# Mutations in a minibinder against a Halobacteriales sterol carrier protein

The target was a sterol carrier protein from Halobacteriales, or possibly one domain of it.

Target sequence: MADGLIFPSSEWFDNYQEKVNNSEEYAEKSAGWGVDFNGDFIFKMTDMPLDEIDVDAMPEHLQDELDQYVSEGASGHTGQTFVGLEDGECTDAYLIESEDEVDNGFKLTGTYENWVELTKGNIGAVDGMMSGKFELDGDMQKILQYSDAATLLTECATEVDTVFAHEEY

Starting binder sequence: DESDFFSSDDEKRELIELLERFSRRSEERIDARLEEMEEKIERTKDEEEREELERELQDYSDRSEEGMERFTDRFLRQLEQ

Here is the predicted structure of the unmutated complex.
Amino acid sequence: MADGLIFPSSEWFDNYQEKVNNSEEYAEKSAGWGVDFNGDFIFKMTDMPLDEIDVDAMPEHLQDELDQYVSEGASGHTGQTFVGLEDGECTDAYLIESEDEVDNGFKLTGTYENWVELTKGNIGAVDGMMSGKFELDGDMQKILQYSDAATLLTECATEVDTVFAHEEY
Amino acid sequence: DESDFFSSDDEKRELIELLERFSRRSEERIDARLEEMEEKIERTKDEEEREELERELQDYSDRSEEGMERFTDRFLRQLEQ
């Protein structure tokens, strides 16, 4: 039962939010973020490898989340998460069915594989944007100005005890 | 020119310097990775494996250059707004 948390499940993001909110360094480096502008994110994952995963072997609640939150379209199977970030705090971290459910100022899109690499700490968020592994919709100037905070958000992700479905199932 | 849009011009200059700093950092990382791949190619004796590594190196170089160009173009377009 202590197998870790499946990325990108609701449980994973609950723990991620806790890691961010317990980071004093993140609070310091992200001071001012989202104060006079909408600093909230949609994180969008494409090309999820559901055809390569034994979904039926997954816990039932995770199967329910796949059914509810993952859709299929031109970019393969996709999932989206809303992450609220404001002035040193992560105010929200939850799965969404549609962009219409939230009011985001930023959207960061990448393949499942690229998100896995970022979650492992193998690539940085800014470096991924500059190399084309992630596509940012939003104010690129703000992202570069707060690059230290972006690095700390990625470090927080590496602190979650993560299990990847494509490796486990 | 500075009296009319002084804070805007200073802000744009700072943002361009920031872009230049991250671009240099990204180029350094790309160059370091290319050097690692070249060293691996040099140590690889099997011709078929060596040819695959050379293709991977070229693909990495091409994608990295294209990615940086796209990011820079988008950044500068936003700055002109």

All structures here were predicted, and the binding outcomes were computed from their interfaces rather than measured.

## 1. R70->E + R74->M

The variant R70->E + R74->M was predicted to bind far worse than the starting template and could not be placed reliably on the target. In the binder's second helix, R70 had made no steady contact, whereas R74 had formed a salt bridge with target E135, hydrogen-bonded to the L136 backbone and packed against M140. Methionine cannot replace those polar interactions, and the new glutamate may have repelled E135, but the two effects were not separated.

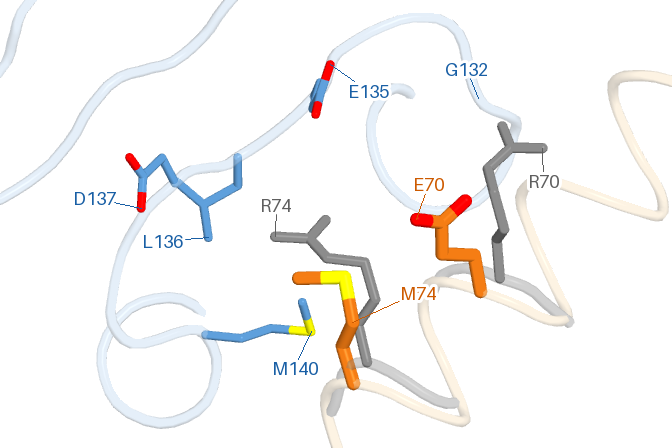
R70->E + R74->M near target E135, L136 and M140, with old side chains in gray, new ones in orange and target residues in blue. In every panel, a dashed line is a polar contact in that particular model; the text goes by what most predictions agree on, which may be fewer bonds.

## 2. G67->Q + R70->V

Predicted binding was weaker with G67->Q + R70->V, both in the second helix. Glycine had only grazed target M130, S131 and G132, while glutamine packed against the latter two. Position 70 still had no steady partner, and binder R74 lost its salt bridge with target E135, which may have outweighed the added packing.

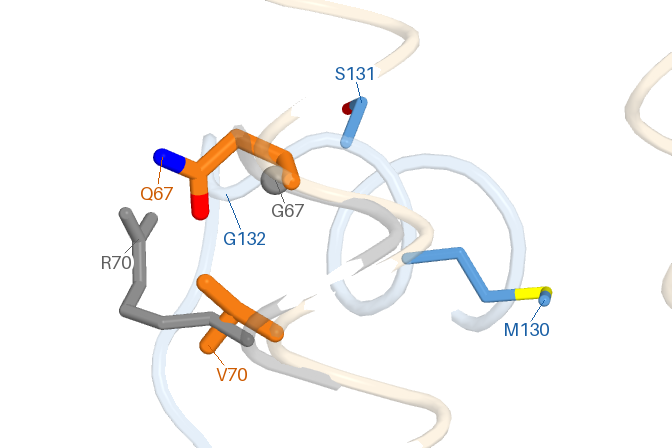
G67->Q + R70->V, shown with target M130, S131 and G132.

## 3. L15->Y

In the first helix, L15->Y caused a large predicted loss. Leucine had rested against target Q141 and Q145, but the tyrosine variant had no dependable binding pose. Its large, rigid ring may have fitted poorly beside these glutamines.

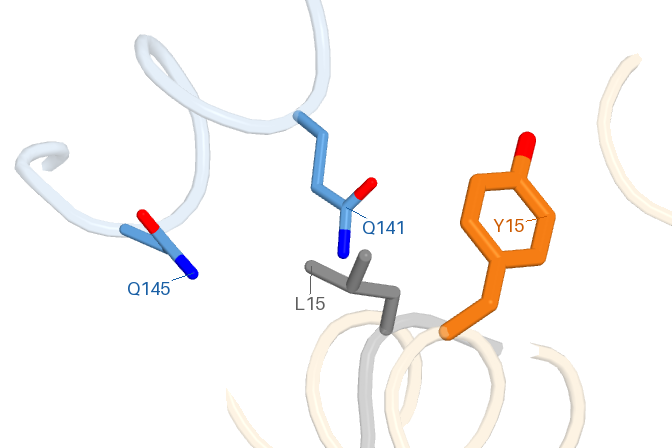
L15->Y beside target Q141 and Q145.

## 4. L18->H + L19->I

With L18->H + L19->I, the binder was predicted to bind much worse. Both first-helix leucines had faced target L144, with L18 packing against it and L19 only brushing it. The variant's placement was uncertain. A polar histidine at a hydrophobic contact was a plausible cause, although isoleucine could also have disturbed the helix.

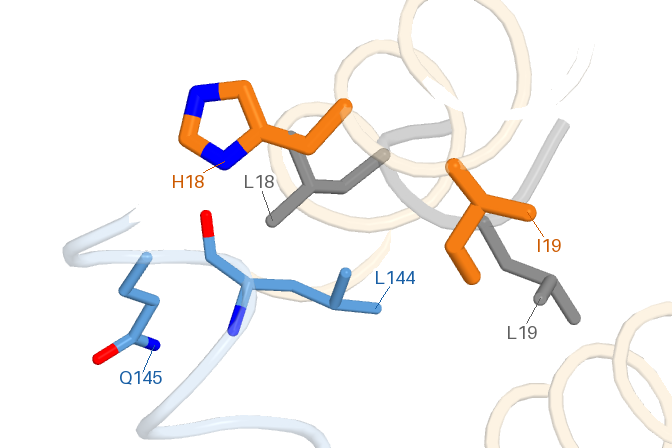
L18->H + L19->I near target L144 and Q145.

## 5. L15->Q

L15->Q gave a predicted gain, and this variant became the template. Glutamine kept the packing against target Q141 but not Q145, so the contacts at this position did not explain the improvement. A flexible, polar side chain may have suited the neighboring target amides better than either leucine or bulky tyrosine.

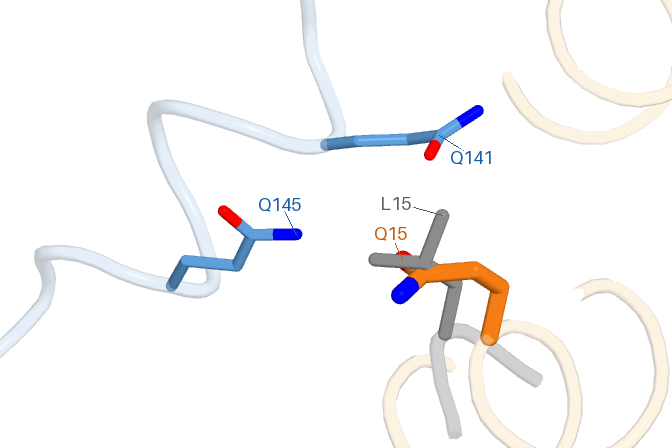
L15->Q beside target Q141 and Q145.

## 6. R74->K

Predicted binding was essentially unchanged by R74->K, and the template kept arginine. Lysine preserved the salt bridge with target E135, the hydrogen bond to the L136 backbone and the packing on M140. It also paired with target D137, without evident benefit. Either long, positively charged side chain appeared to suit this acidic stretch of strand.

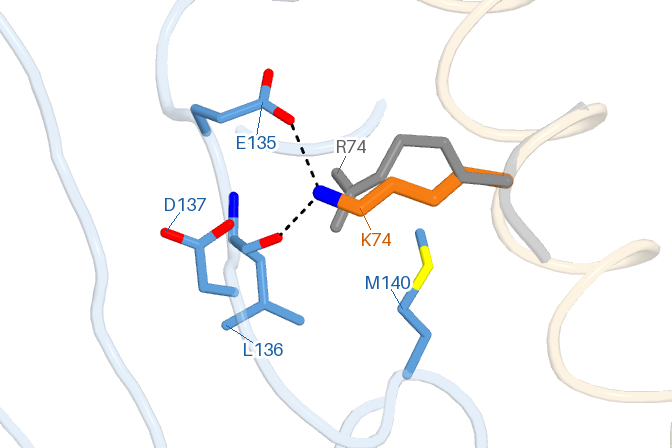
R74->K with target E135, L136, D137 and M140.

## 7. R70->F + L79->F

A large predicted loss followed R70->F + L79->F, both in the second helix. In the current template, binder R70 formed a salt bridge with target E135, while binder L79 lightly touched target Q141. No reliable complex emerged for the variant. Removal of the charge, extra bulk at position 79, or both could have been responsible.

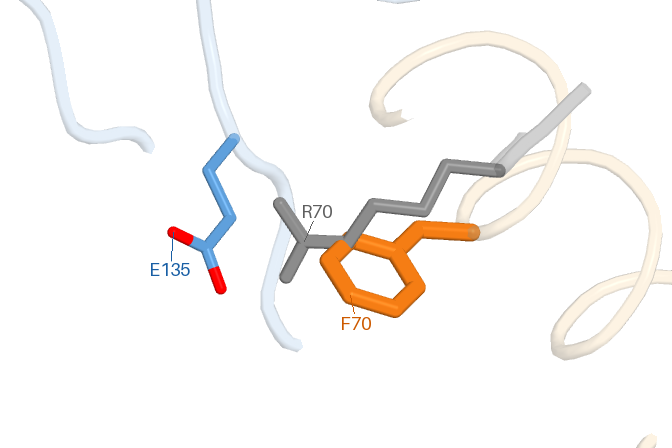
The R70->F mutation beside target E135.

## 8. R70->H + F71->I

R70->H + F71->I made predicted binding much weaker and left the binder's position unresolved. Binder F71 had occupied a hydrophobic patch formed by target M129, M130, M140 and L144, which the smaller isoleucine probably filled less well. Histidine, shorter than arginine and mostly uncharged, was also unlikely to sustain the salt bridge with target E135.

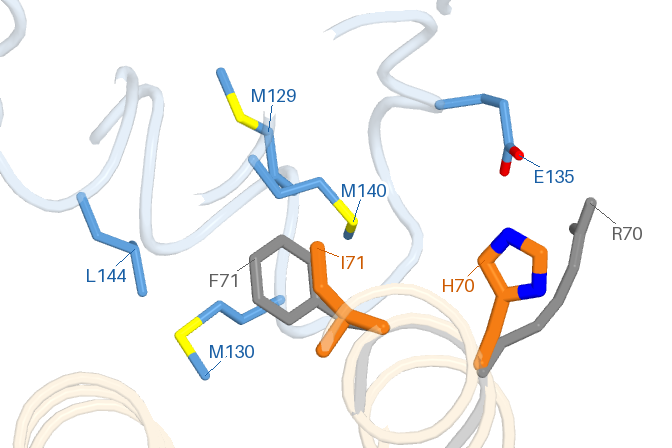
R70->H + F71->I, superimposed on the template's pose, with target M129, M130, E135, M140 and L144.

## 9. F71->I + L79->T

The variant F71->I + L79->T was predicted to bind far worse, again without a trustworthy pose. Binder R70 was retained, and L79 had made only marginal contact with target Q141. This pointed toward loss of the aromatic ring as the cause, although threonine's low helix propensity may have contributed.

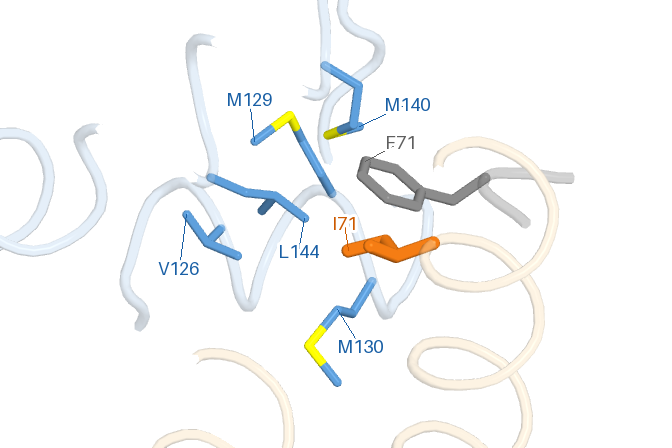
The F71->I mutation among target V126, M129, M130, M140 and L144.

## 10. R29->W

R29->W, in the first helix, produced a predicted loss. Arginine had packed against target D127 and formed a salt bridge with it, whereas tryptophan lay against target I123. Binder Q78 also lost its hydrogen bond to the backbone of target G138. The new hydrophobic contact apparently did not compensate for these polar interactions.

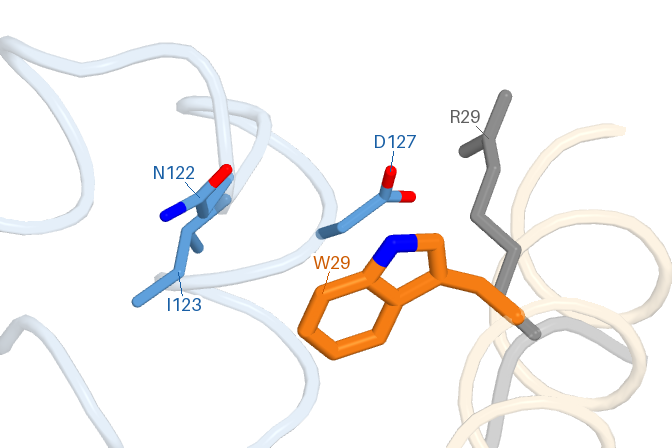
R29->W near target N122, I123 and D127.

## 11. Y60->F + R74->P

Predicted binding was far weaker with Y60->F + R74->P, and no convincing pose was obtained. Binder Y60 had only skimmed target K133, while binder R74 had engaged target E135, L136 and M140. Proline was the likelier cause, since it removes the positive charge and tends to break helices, but it was not tested alone.

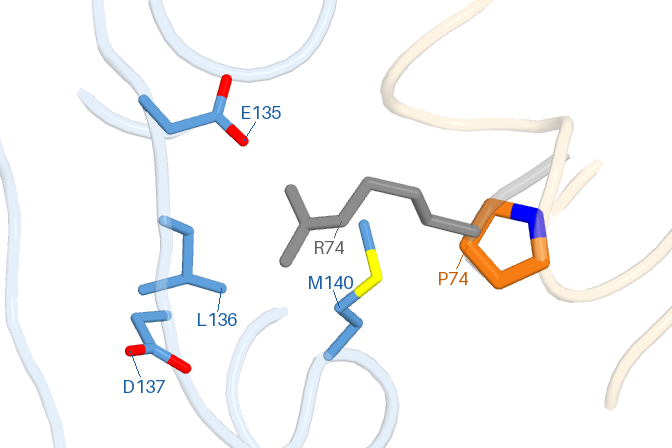
The R74->P mutation, overlaid on the template's pose, with target E135, L136, D137 and M140.

## 12. L19->F + R70->Y

Combining L19->F + R70->Y led to a large predicted loss. Binder L19 had made glancing contact with target M130 and L144, and binder R70 had paired with target E135. The variant's contacts could not be assigned with confidence. Phenylalanine may have crowded the edge of the hydrophobic patch, while tyrosine lacked the charge for a salt bridge.

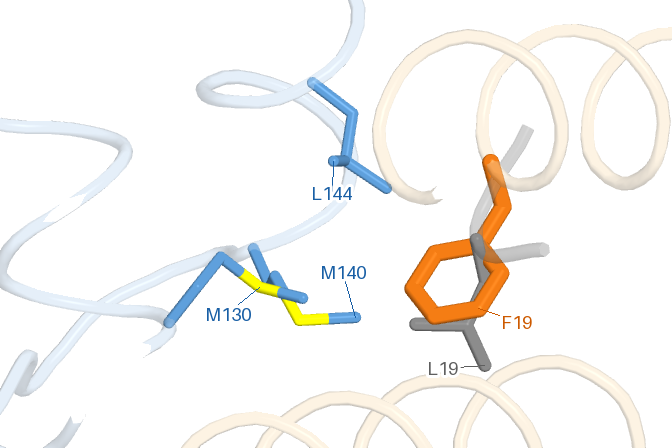
The L19->F mutation near target M130, M140 and L144.

## 13. R63->Q + F71->W

The second-helix variant R63->Q + F71->W was predicted to bind better and replaced the template. Tryptophan retained the packing against target M129, M130, M140 and L144 and also reached L136. Binder position 63 merely brushed target S131 both before and after. Fuller coverage of the hydrophobic patch was a reasonable explanation, though neither mutation was isolated.

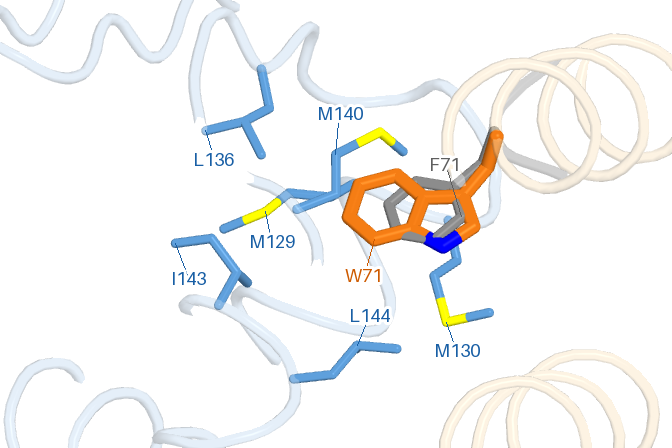
The F71->W mutation among target M129, M130, L136, M140, I143 and L144.

## 14. R29->W

On the updated template, R29->W weakened predicted binding and was not kept. Tryptophan packed against target I123 and D127 but could not reproduce arginine's salt bridge, and binder M68 lost its packing on target M130. Binder R25 gained a salt bridge with target D127, and binder S64 a hydrogen bond to target K133, but these seemingly fell short of offsetting the losses.

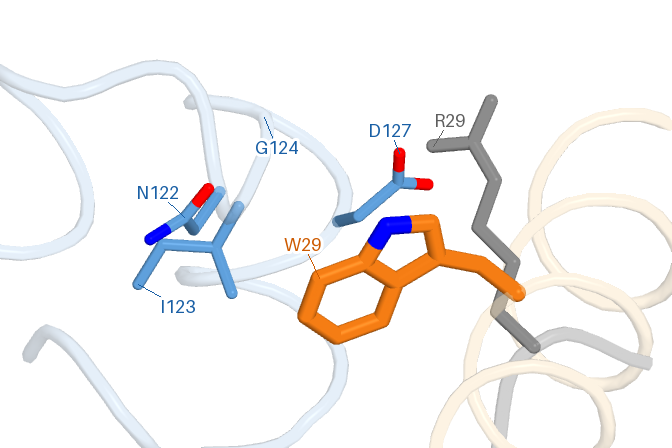
R29->W with target N122, I123, G124 and D127.

## 15. S26->T + R77->E

Predicted binding was stronger with S26->T + R77->E, and both mutations were kept. In the first helix, serine had scarcely reached target D127 and M130, whereas threonine packed against both, plausibly helped by its extra methyl group. Binder S64 also gained a hydrogen bond to target K133. Position 77, in the second helix, had no steady target contact with either side chain, but a contribution from its charge reversal could not be excluded.

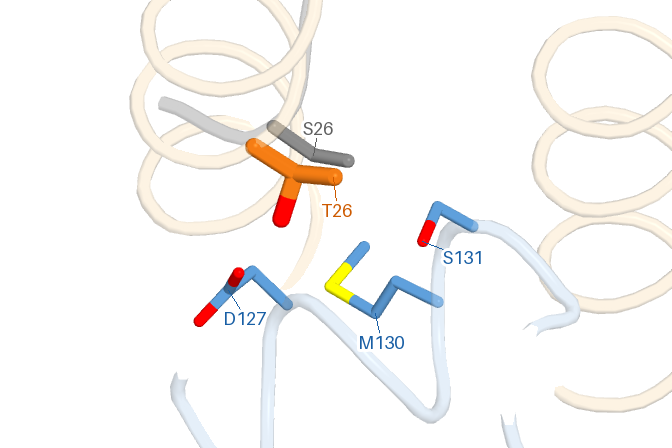
The S26->T mutation beside target D127, M130 and S131.

## Final design and interface preferences

The best design carried L15->Q + S26->T + R63->Q + F71->W + R77->E. It was predicted to bind far better than the starting binder, with a confidently modelled interface.

Final binder sequence: DESDFFSSDDEKREQIELLERFSRRTEERIDARLEEMEEKIERTKDEEEREELERELQDYSDQSEEGMERWTDRFLEQLEQ

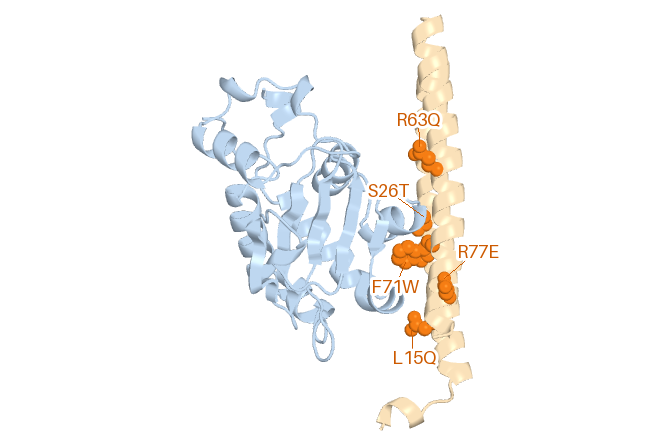
The whole final complex, with the target in pale blue, the binder in pale orange and side chains that differ from the start as orange spheres.

The predictions favored a hydrophobic center over target M129, M130, M140 and L144. At binder position 71, this meant a large aromatic side chain, with tryptophan present in the best design. Binder L18, F22, M68 and F75 supplied the surrounding nonpolar packing, although the last three were never varied. At the margins, glutamine was preferred at position 15, opposite target Q141, and threonine fitted at position 26, against target D127 and M130.

Around that center, the predictions favored positive charges facing the target's acidic residues: arginine at binder position 29 for D127, and arginine or lysine at 74 for E135. Binder R70 also paired with E135, though it was never changed alone. Hydrogen bonds from binder S64, M68 and Q78 completed the interface.

The clearest changes to avoid were tyrosine at binder position 15 and tryptophan at 29, each a predicted loss on its own. Paired mutations also argued, less directly, against removing the positive charge at 70 or 74, shrinking the side chain at 71, making position 18 polar, or placing proline in the second helix.